# A nanobody against ribosomal protein uL22

The starting design is a nanobody (VHH) that the modelling cannot place on its target with any confidence. That target is uL22, a protein of the bacterial large ribosomal subunit. All structures and binding effects here are computed, not measured.

Target sequence: MRSTMAEARAVARYVRVPPRKARLVIDLIRGRNINEALTAVRFTKKHAAQIIEKVLRSALANAQHNHGVRDVDRLFVREVFVDQGPMLKRFQPRAMGRVNMIRHRTSHITIVLAEH

Starting nanobody: QVQLQESGGGLVQAGGSLRLSCAASERLSNIPAMGWFRQGPGKEREFAAAINLTVDLTYYADSVKGRFTISRDNDKNTVYLQMNSLKPDDTAVYYCAANVTKTLLRIRREEKYDYWGQGTQVTVSS

Folding the sequences together gives this model.
């Protein structure tokens, strides 16, 4: 039997934030109403929060554009998770012809909004 | 304590437009949410539109979606309600309200608003 609840999601892939740091922020919004979630992220002073706000607003825009969502006030974060993305490698020149390899972890962030 | 002053009401022909203004006595950055409610002749006061000023999230009653637009001007500490394609059923006293001390859950509910303006009459003639 199919759910009658309207859903909308957004995914950001290859985000330059380590998964552990991203998870700290998304734990603040899991299960919260959209108003509370946006407010919590807006006032979180971490780099990952800026990125997660963008994903959250994208999911909200998808929900509003999709005619299945009738009442934004009823939207809540039903599901949110961070998957590990590929490691990005960068070479930094050093003295004496040597190079360092710099590794940056990335994340894939998924946010699913549903209507109560 | 926030004081709210509505303006922009009046008489307008059906199909016409009006813009209501609600000037606040405090910076909008200090007001989590503001909304518009209306009370038509012989009717209970009902929700029309609201804005979460913290994150610019807007809400509309089904009866006004697509016709009304809520917006803000931080420099003037004012929230606007642009009302297009007006119908005689839109005739009402329009009240501006502010949420300062309460949660933003269920922002459409009257009890979420601490401060209220005096109201401005909008009359839509056929």
């Amino acid at each position: 039997m199919r759910s009658t609840m309207a859903e909308a999601r957004a995914v950001a892939r290859y985000v330059r934030v380590p998964p552990r740091k991203a998870r700290l922020v998304i734990d603040l919004i899991r299960g919260r109403n959209i108003n509370e979630a946006l407010t919590a992220v807006r006032f979180t002073k971490k780099h990952a929060a800026q990125i997660i706000e963008k994903v959250l607003r994208s999911a909200l825009a998808n929900a509003q554009h999709n005619h299945g969502v009738r009442d934004v006030d009823r939207l809540f974060v039903r599901e949110v998770f961070v998957d590990q993305g590929p490691m990005l490698k960068r070479f930094q020149p050093r003295a004496m012809g040597r190079v360092n390899m710099i590794r940056h972890r990335t994340s894939h962030i998924t946010i699913v909004l549903a209507e109560h | 304590q926030v004081q709210l002053q509505e303006s922009g009401g009046g008489l307008v022909q059906a199909g016409g437009s009006l813009r209501l203004s609600c000037a606040a006595s405090e910076r909008l950055s200090n007001i989590p949410a503001m909304g518009w409610f209306r009370q038509g002749p012989g009717k209970e006061r009902e929700f029309a539109a609201a804005i979460n000023l913290t994150v610019d999230l807007t809400y509309y009653a089904d009866s006004v979606k697509g016709r009304f637009t809520i917006s803000r001007d931080n420099d003037k500490n004012t929230v606007y309600l642009q009302m297009n394609s007006l119908k005689p059923d839109d005739t009402a006293v329009y009240y501006c309200a502010a949420n300062v001390t309460k949660t933003l859950l269920r922002i459409r509910r009257e009890e979420k608003y601490d401060y209220w303006g005096q109201g401005t009459q909008v009359t839509v003639s056929s």

Residues are numbered sequentially along each chain, not by an antibody scheme. Swaps are always in the binder, and each trial is built on and compared with the best design so far.

## The CDR2 loop

Q: What does V55→D do in CDR2?

A: The design ranks lower, and the swap is dropped. A small hydrophobic side chain becomes an acid, but neither version has a reliable pose, so contacts cannot explain the result.

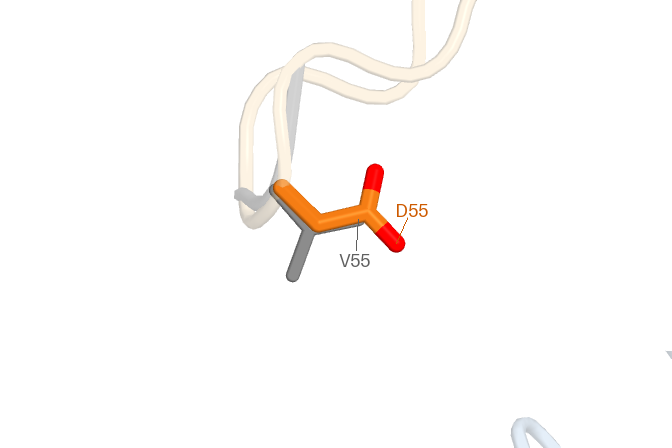
V55→D, with no target residue near enough to draw; close-ups show the old side chain in gray, the new in orange and target residues in blue. The close-ups each come from a single predicted structure, whose polar contacts are dashed; the text counts only contacts that most of the models share.

Q: What about L57→F in the same loop?

A: It is expected to be a weaker binder and is not kept. With the larger, aromatic side chain, the placement remains uncertain.

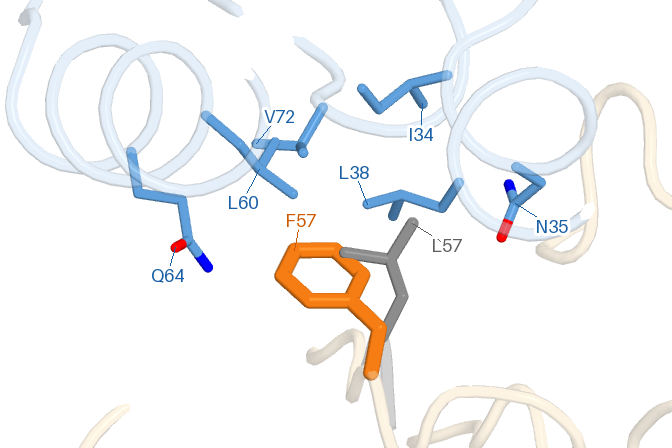
L57→F with target I34, L38, L60 and V72.

Q: How does L57→Y/R106→Q, in CDR2 and CDR3, fare?

A: This pair ranks lower and is set aside. It adds a ring and removes a positive charge, with no dependable pose to show which matters.

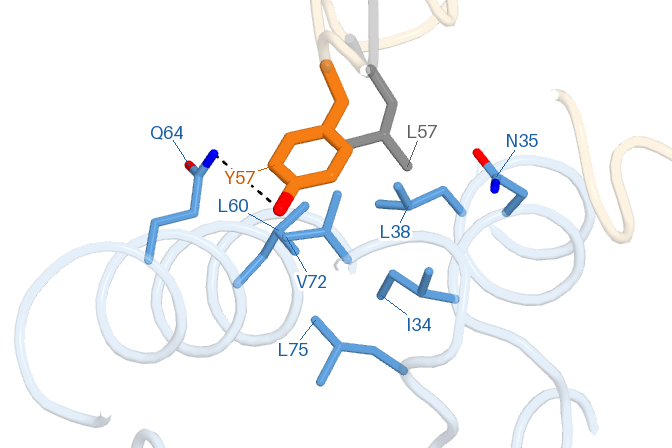
L57→Y with target I34, L38, L60 and V72.

## Side chains along CDR3 and CDR2

Q: What follows from L104→P in CDR3?

A: The design ranks higher and becomes the best design so far. It now has a credible pose, although the proline only grazes target N35. Proline restricts the backbone, so it may help by holding CDR3 in a suitable shape.

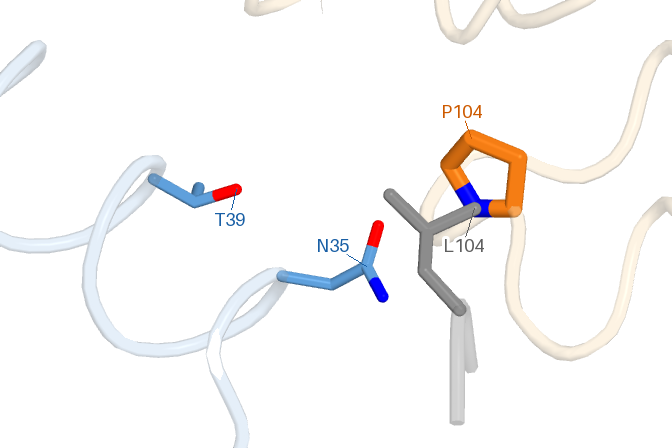
L104→P with target N35 and T39.

Q: How does V55→I compare in CDR2?

A: The ranking is about level, so valine stays. Valine rests against target L38 and T39, and isoleucine against N35 and L38. Both make a backbone hydrogen bond to target R57. Either branched hydrophobic residue seems to suit this helical surface.

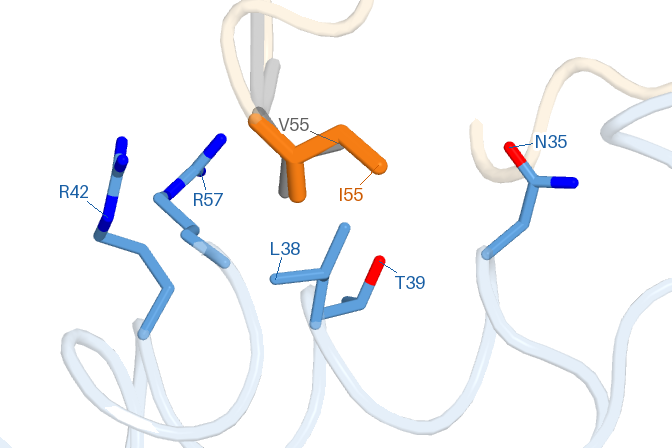
V55→I with target N35, L38, T39 and R57.

Q: What is the effect of T58→V in CDR2?

A: Predicted binding is essentially unchanged, and threonine stays. It only brushes target Q64, and valine makes no lasting contact, so the hydroxyl probably contributes little.

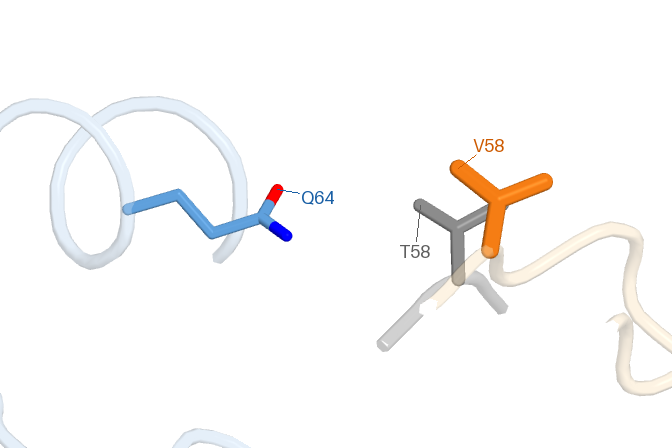
T58→V with target Q64.

Q: And T54→N, earlier in that loop?

A: It ranks about the same and is not adopted. Asparagine keeps the backbone hydrogen bond to target R42 but gives up threonine's packing against target F43, apparently at little cost.

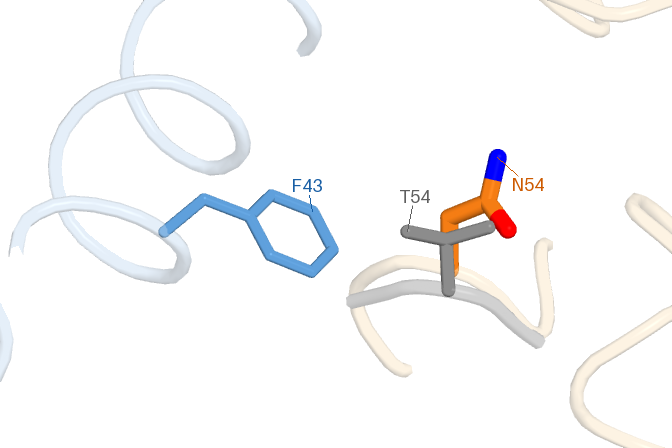
T54→N with target F43.

Q: What happens with the adjacent CDR2 swaps D56→Y/L57→Y?

A: The design is expected to be a much weaker binder and is discarded. Before, binder D56 skims target R57, while binder L57 nestles against target L38, L60 and V72. Afterwards there is no reliable pose. The rings may crowd this hydrophobic patch, though neither swap is isolated.

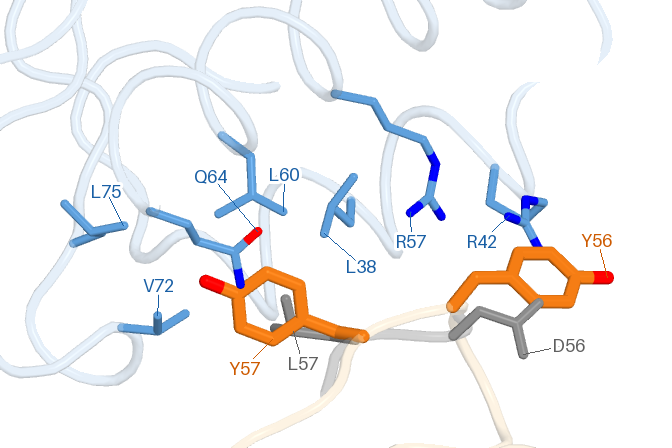
D56→Y/L57→Y with target L38, R42, R57, L60 and V72.

Q: Where does V55→D/L105→Y, spanning CDR2 and CDR3, land?

A: It ranks far lower and is dropped. Binder V55 had packed against target L38 and T39, and binder L105 against target N35, but the variant cannot be placed confidently. A charge beside target L38 is a plausible cause, since V55→D also ranks lower alone. The tyrosine's share is unknown.

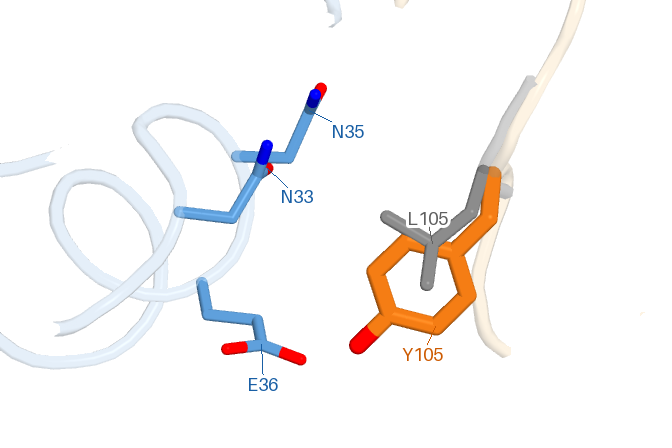
L105→Y with target N33, N35 and E36.

## Around target N35 and D73

Q: What comes of Y59→V/L105→K, in CDR2 and CDR3?

A: The pair is expected to make a stronger binder, and both swaps are carried forward. Valine loses tyrosine's hydrogen bonds to target N35 and D73 but still lies against D73. Where leucine packed on target N35, lysine makes backbone hydrogen bonds to N33 and N35 and rests on E36, whose negative charge may suit it.

Elsewhere, binder T103 gains packing on target T39, while binder R106 packs on target D73 and binder I107 makes a backbone hydrogen bond to it. CDR3 seems to sit more closely, but neither swap can take sole credit.

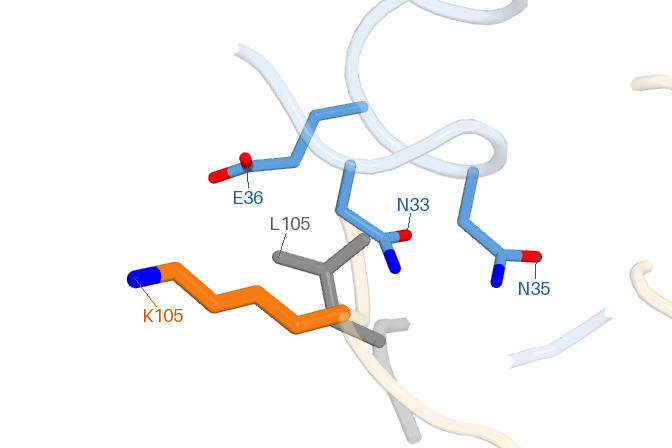
L105→K with target N33, N35 and E36.

Q: How does L57→H/R106→Y, across the same loops, perform?

A: It ranks about level and is not kept. Leucine contacts target I34, L60 and V72, whereas histidine contacts L38 and L60. Tyrosine preserves arginine's packing on target D73 without placing a positive charge near target R74. Relief of that repulsion might offset a poorer fit at binder position 57, or both swaps may be neutral.

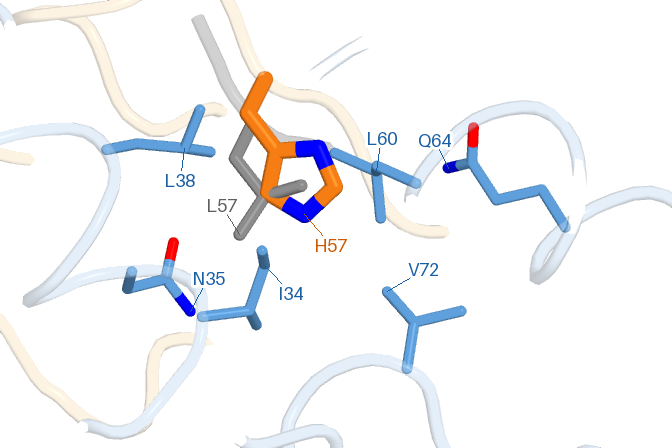
L57→H with target I34, L38, L60 and V72.

Q: What does P104→V/R108→E do within CDR3?

A: The ranking falls sharply, and the pair is discarded. Proline had lightly touched target N35 and E36. Arginine had formed a salt bridge with target D71 and a backbone hydrogen bond to D73. No trustworthy pose remains. Glutamate could be repelled by these acids, and removing proline could loosen the loop.

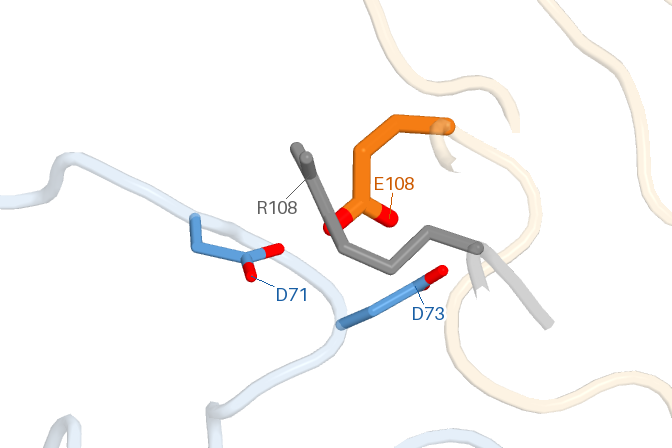
R108→E with target D71 and D73.

Q: What about N52→E/R108→K, in CDR2 and CDR3?

A: This is expected to be a weaker binder and is not retained. Glutamate keeps asparagine's hydrogen bond to target N35 but brings a negative charge near target D73. Lysine loses arginine's bonds to target D71 and D73 and merely grazes R70.

Other contacts shift, including a new salt bridge between binder D56 and target R42. Either the repulsion or the lost bonds could explain the decline.

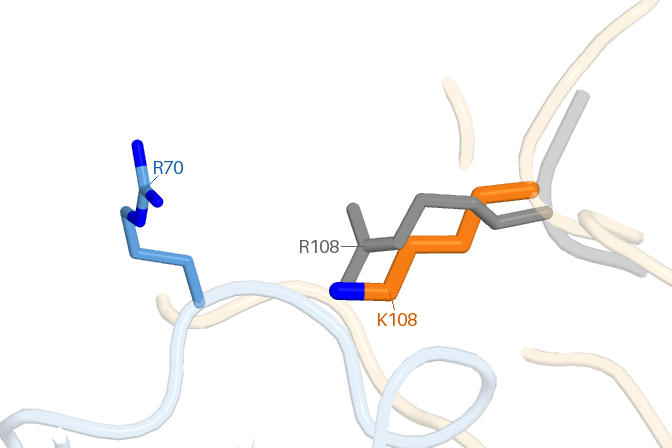
R108→K with target R70.

Q: How does T58→S/R108→Q, also in CDR2 and CDR3, compare?

A: Predicted binding hardly changes, so the best design so far stands. Neither threonine nor serine holds a target contact. Glutamine replaces the salt bridge to target D71 with a hydrogen bond, keeps the backbone bond to D73 and packs against it. Reaching these acids may matter more than carrying a positive charge.

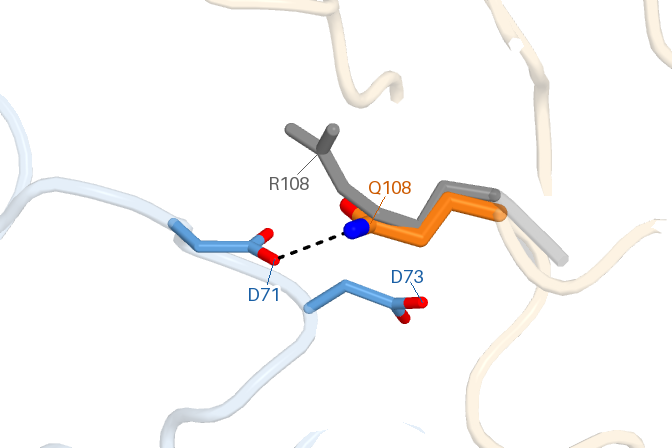
R108→Q with target D71 and D73.

## The helical face and the hydrophobic patch

Q: What is the result of T103→Y/I107→L in CDR3?

A: The design ranks far higher, and both swaps join the best design so far. Threonine lay against target E36 and T39, whereas tyrosine spreads over T39, A40 and F43, a largely nonpolar surface suited to a ring. Leucine keeps isoleucine's backbone hydrogen bond to target D73 and adds packing on N35.

Binder N52 also gains a hydrogen bond to target T39, binder V55 packs on target R42, and binder R108 adds a salt bridge to target D73. The gain belongs to the pair, as neither swap is tried alone.

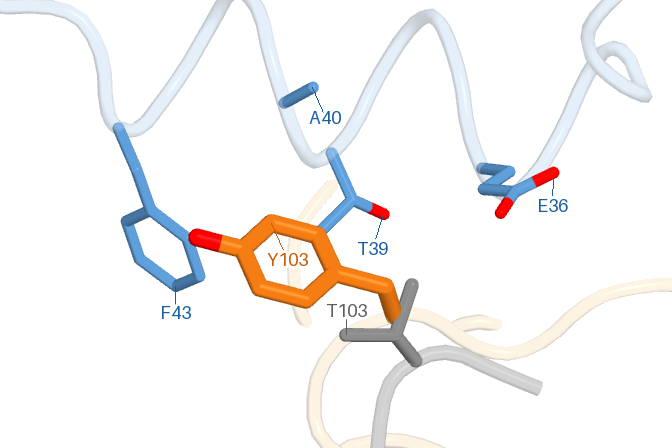
T103→Y with target E36, T39, A40 and F43.

Q: What happens with L57→F/R106→D, in CDR2 and CDR3?

A: It ranks lower and is dropped. Phenylalanine keeps leucine's contacts with target I34, N35 and V72 and also reaches L38, L60 and D73. Aspartate barely meets target D73, where arginine packed against both D73 and R74.

Binder P104 and K105 lose their backbone hydrogen bonds to target E36 and N35, respectively, and binder R108 loses its salt bridge to target D73. The ring's wider contact may come at the cost of displacing CDR3, or the new acid may be unwelcome near target D73.

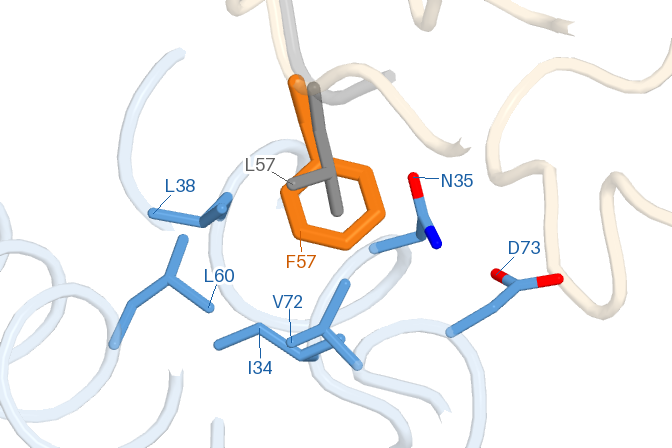
L57→F with target I34, N35, L38, L60, V72 and D73.

Q: How does L57→Q/V59→Y fare in CDR2?

A: It is expected to be a far weaker binder and is not kept. Leucine had packed on target I34, N35 and V72, and valine on D73, but the variant has no dependable pose. A polar amide may fit the hydrophobic patch poorly. Tyrosine at binder position 59 allowed a pose earlier, though it might not suit the altered CDR3.

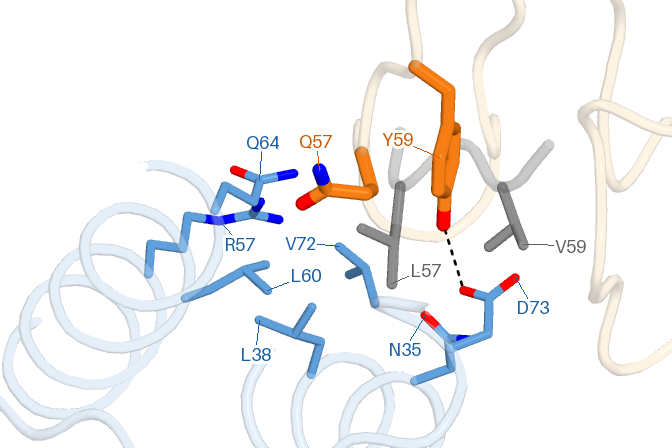
L57→Q/V59→Y with target N35, L38, L60, V72 and D73.

## What the target favors

The overall best design carries Y59→V/T103→Y/L104→P/L105→K/I107→L. It ranks far higher than the start and has a confidently predicted interface.

Final nanobody: QVQLQESGGGLVQAGGSLRLSCAASERLSNIPAMGWFRQGPGKEREFAAAINLTVDLTVYADSVKGRFTISRDNDKNTVYLQMNSLKPDDTAVYYCAANVTKYPKRLRREEKYDYWGQGTQVTVSS

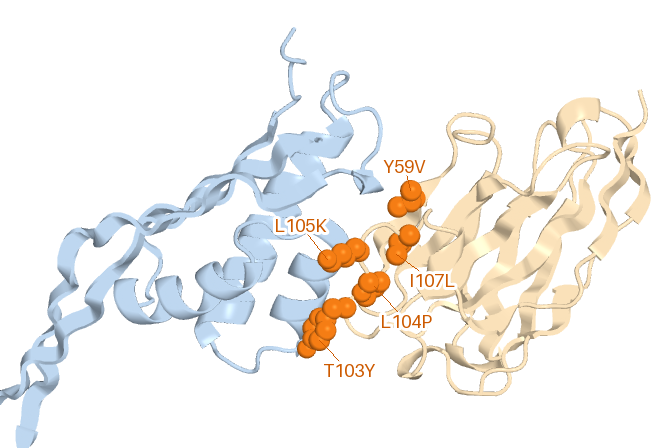
The final complex, with the target in pale blue, the binder in pale orange and side chains that differ from the start as orange spheres.

In CDR3, the predictions favor an aromatic ring at 103 over target T39, A40 and F43, and proline at 104, the only swap that helps when tried alone. They also favor K105 beside target N33 and E36, and L107 against target N35, each as part of a pair. Binder position 108 appears to need a long hydrogen-bond donor that reaches target D71 and D73. Arginine serves, and glutamine is tolerated.

In CDR2, the predictions favor a branched hydrophobic residue at 55 against target L38, leucine at 57 against target I34 and V72, and a compact valine at 59 against target D73. Binder N52 supplies hydrogen bonds to target N35 and T39, while positions 54 and 58 tolerate the modest swaps tried. Framework D62 and K65 both contact target R70 but remain untested.

The predictions disfavor aspartate at binder position 55 and phenylalanine at 57. Less certainly, because the evidence comes from paired swaps, they argue against tyrosine or glutamine at 57 and against acids at 52, 106 or 108, near the target's own D71 and D73.